# Nanobody variants against a cold shock domain protein

The target was a cold shock domain-containing protein from Sphingomonadales.

Target sequence: MAHGSILWFDSARGFGFIRPDMGPKDVFMHASALVDGEADPLEPGVKVEFELVQAGDGRLTAQHVLLLEKPQGRKRAARR

Starting nanobody, numbered sequentially along the chain: EVQLVESGGGLVKPGGSLRLSCAASGFTFSDDSMAWFRQAPGKEREFVSAIRDDGSTEYADSVKGRFTISRDNAKNSLYLQMNSLRAEDTAVYYCAAIWGKTSDLRDTNYVLYWGQGTLVTVSS

Modelled complex:
């Protein structure tokens, strides 16, 4: 398991990139890799845990992405 | 389905010119940076030129002053004007769509989509 933070995510296009804590390159993330789906916006800086894999074209890709709460992050009101 | 389709390659003598085109479909072309990469036989794919969504450009040192990249967002098209061609420009040229938020347009890790390539041969 690897750790990092969201560098950027576009929910309309369904992808983004993770800045890993360790390693030379940012990691591609498709929305389908989110374990719990999109509960909140994936803002830059949100901490994540993920499985690092290499795609067939050599691009670093994340699987089983789990969002971790930021220590000082704001909470948004739950929609119901 | 996303497609990037290159055209305009061919055989040309040293000192000549070619204009490459890349037609894009299946994504919002104006959101991404676009680039040309090339791969000569037996070599790794290398960066040629890129153009951001705001129109700013980058060039590999080996092509500066000879190649001009441009884009037409209304036509979802990317172009490369190649002048003063040399034998070392011989390669398959690839169109690439690059994640619009990266500042590193030369790192293929950020390429979202690749074209199939068009062959440029510069030979006497």
């Amino acid at each position: 398991m690897a750790h990092g933070s969201i560098l950027w995510f576009d929910s309309a296009r369904g992808f983004g990139f993770i800045r890993p804590d360790m390693g030379p390159k940012d990691v591609f993330m498709h929305a389908s890799a989110l374990v719990d789906g999109e509960a909140d916006p994936l803002e830059p800086g949100v901490k994540v845990e993920f499985e690092l894999v290499q795609a067939g074209d050599g691009r670093l890709t994340a699987q089983h992405v789990l969002l971790l709460e930021k220590p000082q992050g704001r909470k948004r009101a739950a929609r119901r | 389905e996303v497609q990037l389709v290159e055209s305009g390659g061919g055989l040309v003598k040293p000192g000549g010119s070619l204009r490459l085109s890349c037609a894009a479909s299946g994504f919002t072309f104006s959101d991404d940076s676009m680039a040309w990469f090339r791969q000569a036989p037996g070599k790794e794919r290398e960066f040629v030129s890129a153009i951001r969504d705001d129109g700013s450009t980058e060039y590999a040192d080996s092509v500066k002053g000879r190649f001009t990249i441009s884009r037409d967002n209304a036509k979802n098209s990317l172009y490369l004007q190649m002048n003063s061609l040399r034998a070392e420009d011989t390669a398959v040229y690839y169109c690439a769509a690059i994640w619009g938020k990266t500042s590193d347009l030369r790192d293929t890790n950020y390429v979202l989509y690749w074209g199939q390539g068009t062959l440029v041969t510069v030979s006497s």

All structures and outcomes here were computed, so each verdict reflects a predicted interface and not a measured affinity.

## CDR3 beside target Lys25 and Asp26

Lysine in place of Asn109, in the binder's CDR3, was predicted to be strongly deleterious. The asparagine had rested against target Lys25 and hydrogen-bonded to the backbone of target Asp26. The variant could not be placed reliably on the target. Lysine probably forfeited that short-range bond while bringing a second positive charge beside target Lys25. The starting design remained the incumbent.

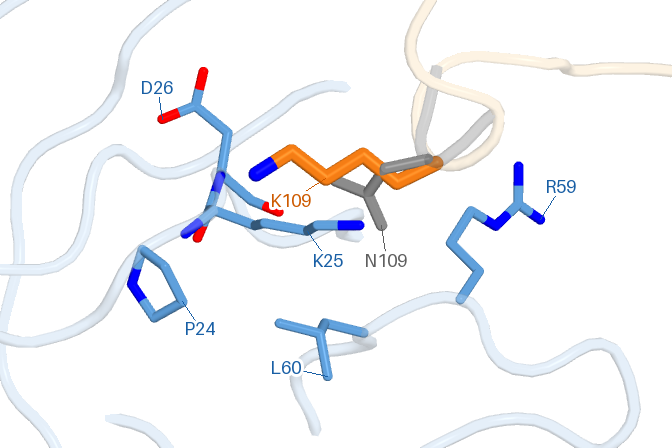
Lysine in place of binder Asn109, overlaid on the earlier pose near target Lys25, Asp26, Arg59 and Leu60, with the old side chain gray, the new one orange and target residues blue. In every panel, a dashed line is a polar contact in that particular model; the text goes by what most predictions agree on, which may be fewer bonds.

With asparagine in place of Tyr110 and glutamine in place of Val111, both in CDR3, predicted affinity fell sharply. The tyrosine had lain against target Phe17 and Asp26, hydrogen-bonding to the latter, while the valine's backbone had bonded to target Arg59. No dependable binding geometry emerged. Losing the aromatic ring was a plausible cause, although the two mutations could not be separated.

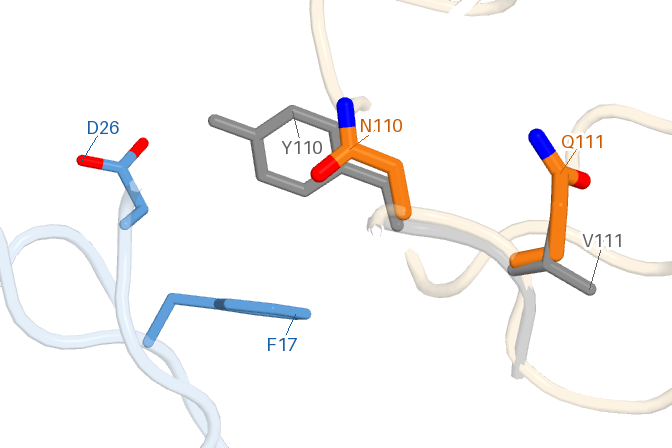
Asparagine and glutamine in place of binder Tyr110 and Val111, overlaid on the earlier pose with target Phe17 and Asp26.

## The loops around target Trp8 and Arg13

Glutamine in place of Asp32 in CDR1, together with leucine in place of Trp99 in CDR3, was predicted to be very harmful. The aspartate had formed a salt bridge with target Arg13, and the tryptophan had covered target Leu7, Trp8, Phe15 and Phe17. The variant's position was uncertain. Removing the charge pair, reshaping the hydrophobic contact, or both could have been responsible.

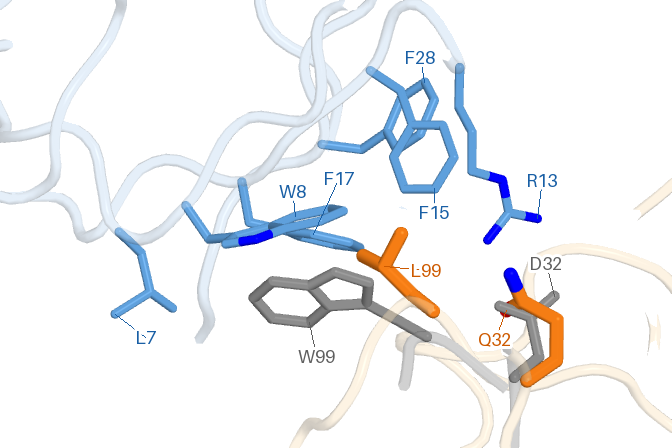
Leucine and glutamine in place of binder Trp99 and Asp32, overlaid on the earlier pose with target Trp8, Arg13, Phe15 and Phe17.

A CDR3 variant with serine in place of Lys101 and glutamine in place of Asn109 lowered predicted affinity greatly. The lysine had leaned on target Trp8, a contact that serine was probably too short to keep. Glutamine retained the amide of Asn109, but its extra methylene may have carried that group past the backbone of target Asp26. Without a trustworthy model of the complex, neither explanation could be singled out.

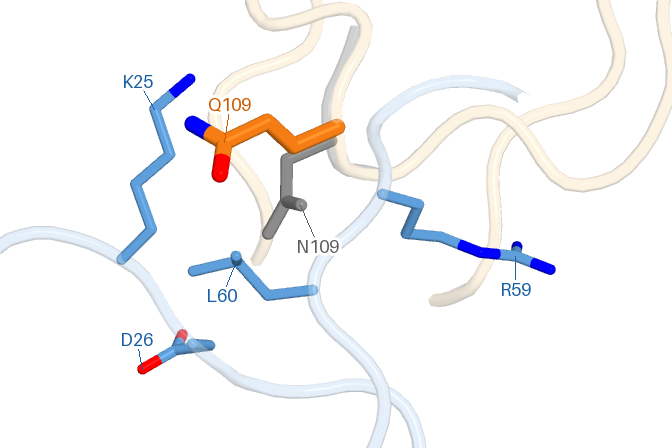
Glutamine in place of binder Asn109, overlaid on the earlier pose with target Lys25, Asp26, Arg59 and Leu60.

Serine in place of Lys101, this time with glycine in place of its CDR3 neighbour Thr102, was predicted to be severely deleterious. The threonine had made no consistent target contact, and the variant had no well-defined placement. The cost may have come from taking the lysine's long aliphatic chain off target Trp8, or from glycine loosening the loop.

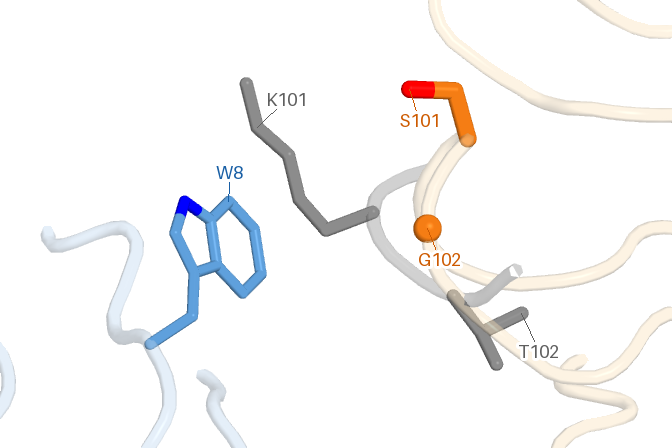
Serine and glycine in place of binder Lys101 and Thr102, overlaid on the earlier pose with target Trp8.

Proline in place of Thr28, in CDR1, was predicted to be beneficial. Whereas the threonine had not engaged the target steadily, the proline sat against target Arg13, the salt-bridge partner of binder Asp32. Its ring offered a small nonpolar surface and restricted the backbone, either of which may have helped, as might simply removing the threonine. This variant became the incumbent.

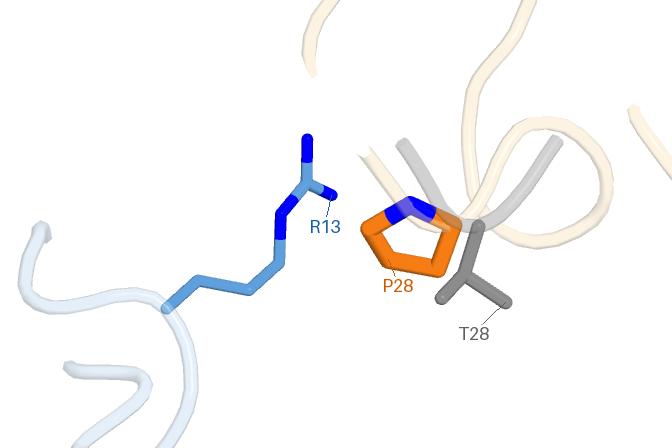
Proline in place of binder Thr28, with target Arg13.

## CDR3 across the target's aromatic face and its edge

Phenylalanine in place of Val111, in CDR3, caused a steep fall in predicted affinity. The valine had hydrogen-bonded to target Arg59 through its backbone, which phenylalanine could in principle also do, so that contact did not explain the result. The complex was modelled with little confidence; perhaps the larger ring disturbed the shape of the loop.

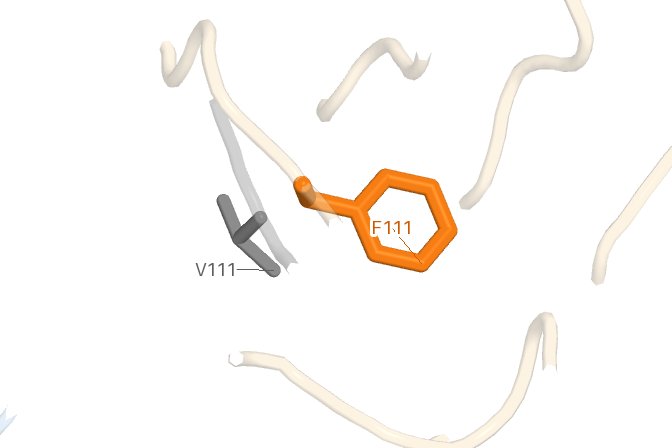
Phenylalanine in place of binder Val111.

Arginine in place of Trp99, in CDR3, was predicted to be highly deleterious. The tryptophan had occupied the hydrophobic patch formed by target Leu7, Trp8, Phe15 and Phe17, and no convincing arrangement was found without it. Although arginine can stack on aromatic rings, burying its charge there probably cost more than such stacking could return.

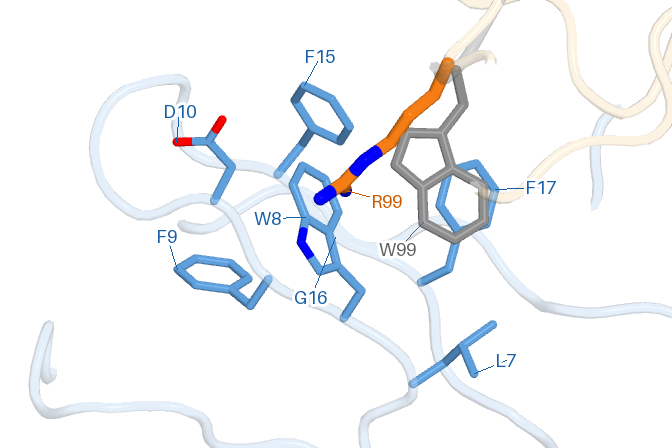
Arginine in place of binder Trp99, overlaid on the earlier pose with target Leu7, Trp8, Phe15 and Phe17.

Predicted affinity dropped heavily with alanine in place of Pro28 in CDR1 and leucine in place of Asn109 in CDR3. In the incumbent, the proline touched target Arg13, and the asparagine hydrogen-bonded to the backbones of target Asp26 and Leu60. Leucine resembles asparagine in size, but its side chain cannot make those bonds. That was a likely liability, though the binding mode was unresolved and the alanine may have contributed.

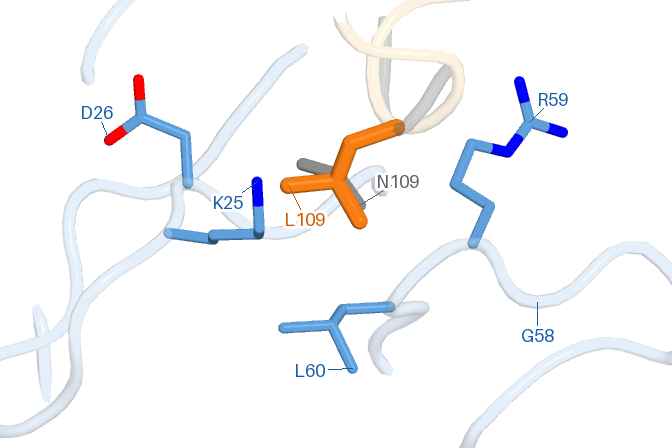
Leucine in place of binder Asn109, overlaid on the earlier pose with target Lys25, Asp26, Arg59 and Leu60.

Phenylalanine in place of Trp99, in CDR3, raised predicted affinity. The smaller ring kept the contacts with target Leu7, Trp8 and Phe17 while giving up Phe15. Elsewhere, binder Tyr110 gained a hydrogen bond to the backbone of target Asp26. A less bulky hydrophobic residue may have let the loop settle more comfortably. The new incumbent carried Pro28 and Phe99.

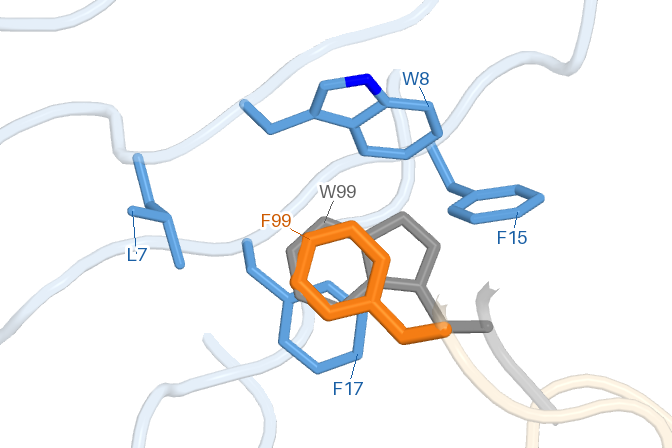
Phenylalanine in place of binder Trp99, with target Leu7, Trp8, Phe15 and Phe17.

Methionine in place of Asn109, in CDR3, was predicted to be very harmful. The variant lacked a reliable docked structure. Methionine could conceivably have lain along target Lys25 as the asparagine had, but it offered no amide for the backbones of target Asp26 and Leu60. Together with the lysine, glutamine and leucine variants, this suggested that the position needed both hydrogen-bonding ability and a short reach.

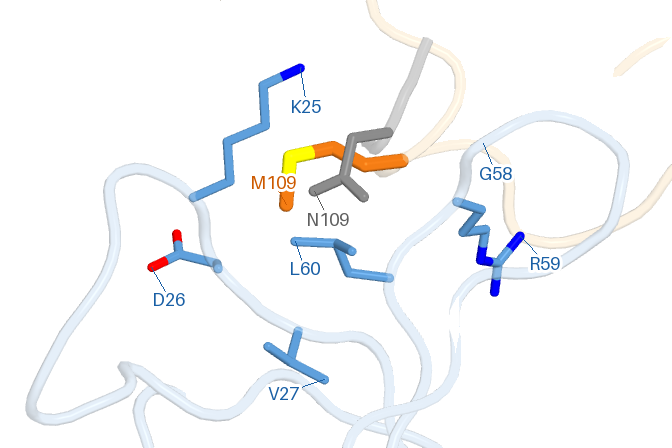
Methionine in place of binder Asn109, with target Lys25, Asp26, Arg59 and Leu60.

## Around the target's charged residues

Threonine in place of Pro28 and glycine in place of Asp32, both in CDR1, were together predicted to be strongly deleterious. Both original residues had engaged target Arg13, one by packing and the other by a salt bridge, and the variant's orientation was left unclear. Threonine reversed an earlier helpful mutation, while glycine removed a charge and added flexibility. Their shares of the loss were unknown.

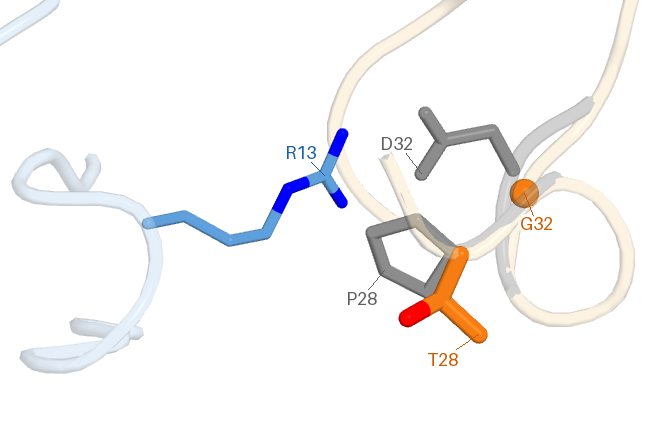
Threonine and glycine in place of binder Pro28 and Asp32, overlaid on the earlier pose with target Arg13.

With threonine in place of Asp107 and tryptophan in place of Leu112, both in CDR3, predicted affinity fell far below the incumbent's. The aspartate had lain against target Lys25 and formed a salt bridge with it, and the leucine had contacted target Phe15 and Phe17. No credible complex was obtained. The missing charge pair and crowding by the large indole were both reasonable explanations.

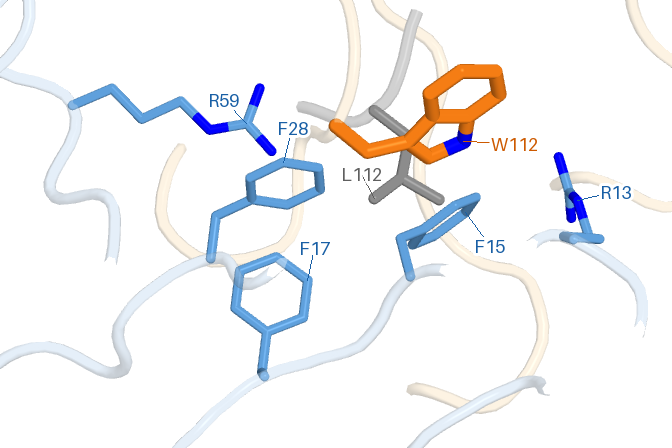
Tryptophan in place of binder Leu112, with target Arg13, Phe15, Phe17, Phe28 and Arg59.

Asparagine in place of Tyr113, at the end of CDR3, was predicted to be severely harmful. In the incumbent, the tyrosine hydrogen-bonded to target Arg13. The asparagine made no lasting target contact, presumably because it was too short. Binder Phe27 came into contact with target Arg13 in this variant, but that evidently did not compensate.

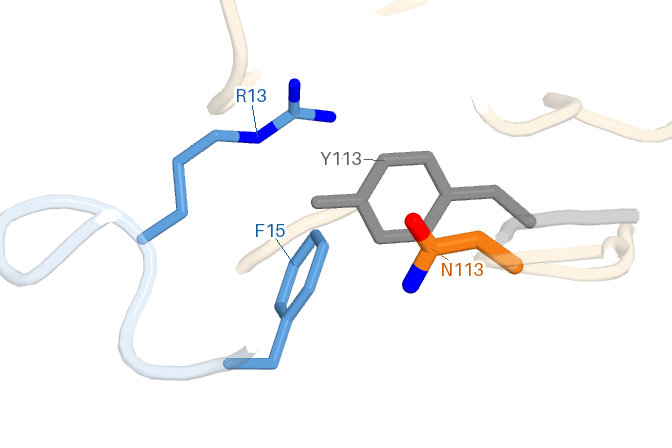
Asparagine in place of binder Tyr113, with target Arg13 and Phe15.

## The aromatic patch and neighbouring CDR1

Proline in place of Phe99 and valine in place of Leu112, both in CDR3, were together predicted to be helpful. The proline touched target Trp8 and Phe15, whereas the phenylalanine had reached Leu7, Trp8 and Phe17. The valine preserved the leucine's contacts with target Phe15 and Phe17 and added Phe28. Two compact nonpolar residues may have fitted the target's rings more closely, but neither was tested alone. Both joined Pro28 in the incumbent.

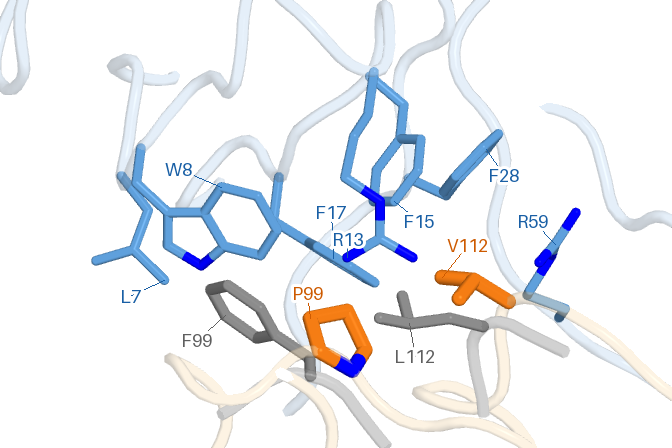
Valine and proline in place of binder Leu112 and Phe99, with target Leu7, Trp8, Phe15, Phe17 and Phe28.

Tyrosine in place of both Pro28 in CDR1 and Pro99 in CDR3 brought a large fall in predicted affinity. The first proline had met target Arg13, and the second target Trp8 and Phe15. The variant could not be positioned with any certainty. Since position 99 had accepted aromatic rings earlier, bulk alone was an incomplete explanation. The added hydroxyl, the pairing with binder Val112 or the CDR1 mutation could each have mattered.

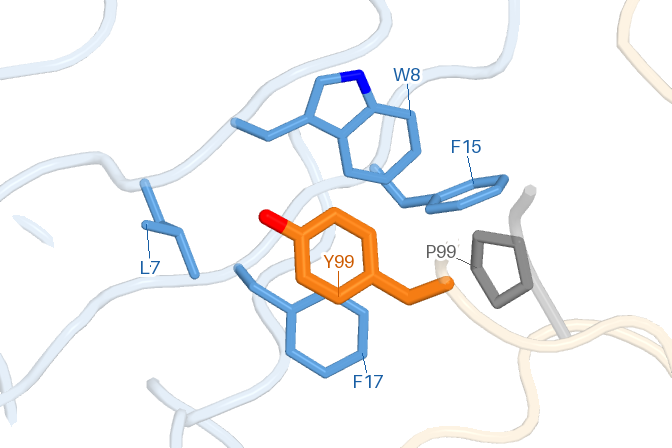
Tyrosine in place of binder Pro99, overlaid on the earlier pose with target Leu7, Trp8, Phe15 and Phe17.

Glutamate in place of Pro28, in CDR1, was predicted to be neutral. The proline's contact with target Arg13 disappeared, and the glutamate found no steady partner despite its complementary charge. Meanwhile, binder Tyr113 gained packing against target Arg13, and binder Pro99 lost touch with target Phe15. These shifts may have balanced out, which suggested that direct contact from position 28 was dispensable. The incumbent kept its proline.

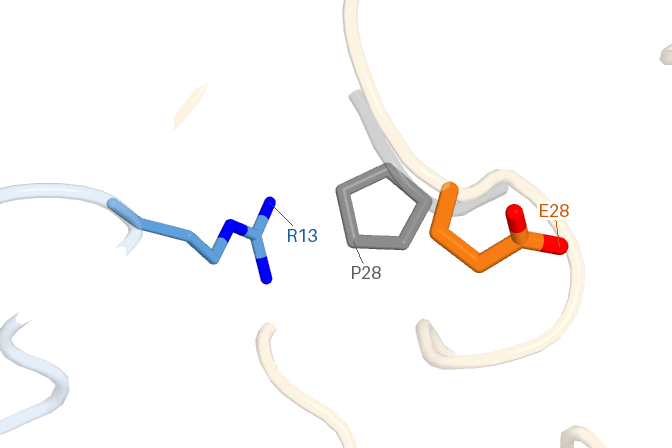
Glutamate in place of binder Pro28, with target Arg13.

## The whole interface

The best design overall carried proline in place of Thr28, proline in place of Trp99 and valine in place of Leu112. Its interface was modelled with confidence, and its predicted affinity was far above that of the starting nanobody.

Final sequence: EVQLVESGGGLVKPGGSLRLSCAASGFPFSDDSMAWFRQAPGKEREFVSAIRDDGSTEYADSVKGRFTISRDNAKNSLYLQMNSLRAEDTAVYYCAAIPGKTSDLRDTNYVVYWGQGTLVTVSS

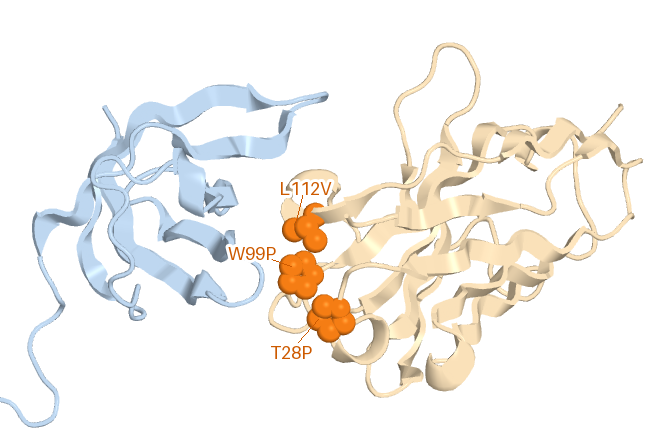
The final complex, with the target pale blue, the binder pale orange and the side chains that differ from the start shown as orange spheres.

The predictions favored a binder that covered the target's Trp8, Phe15, Phe17 and Phe28 with nonpolar surfaces from CDR3. Fit appeared to matter more than size: at binder position 99, phenylalanine outranked tryptophan, and proline paired with Val112 did better again. Binder Tyr110 against target Phe17 and Asp26, and binder Lys101 against target Trp8, completed this surface, although neither was mutated alone.

Around that patch, the predictions favored precise polar partners. The clearest was binder Asn109, whose short amide reached the backbones of target Asp26 and Leu60. Valine was much preferred to phenylalanine at binder position 111, and tyrosine to asparagine at 113. Binder Asp32 and Asp107 paired with target Arg13 and Lys25, respectively, and seemed worth keeping, though the evidence came only from double mutations. Binder position 28 accepted either proline or glutamate.

On these predictions, the changes to avoid in the binder were arginine at 99, longer or nonpolar side chains at 109, a bulky ring at 111 and a shortened side chain at 113. Combinations that removed either salt bridge, or the ring of Tyr110, were also strongly disfavored.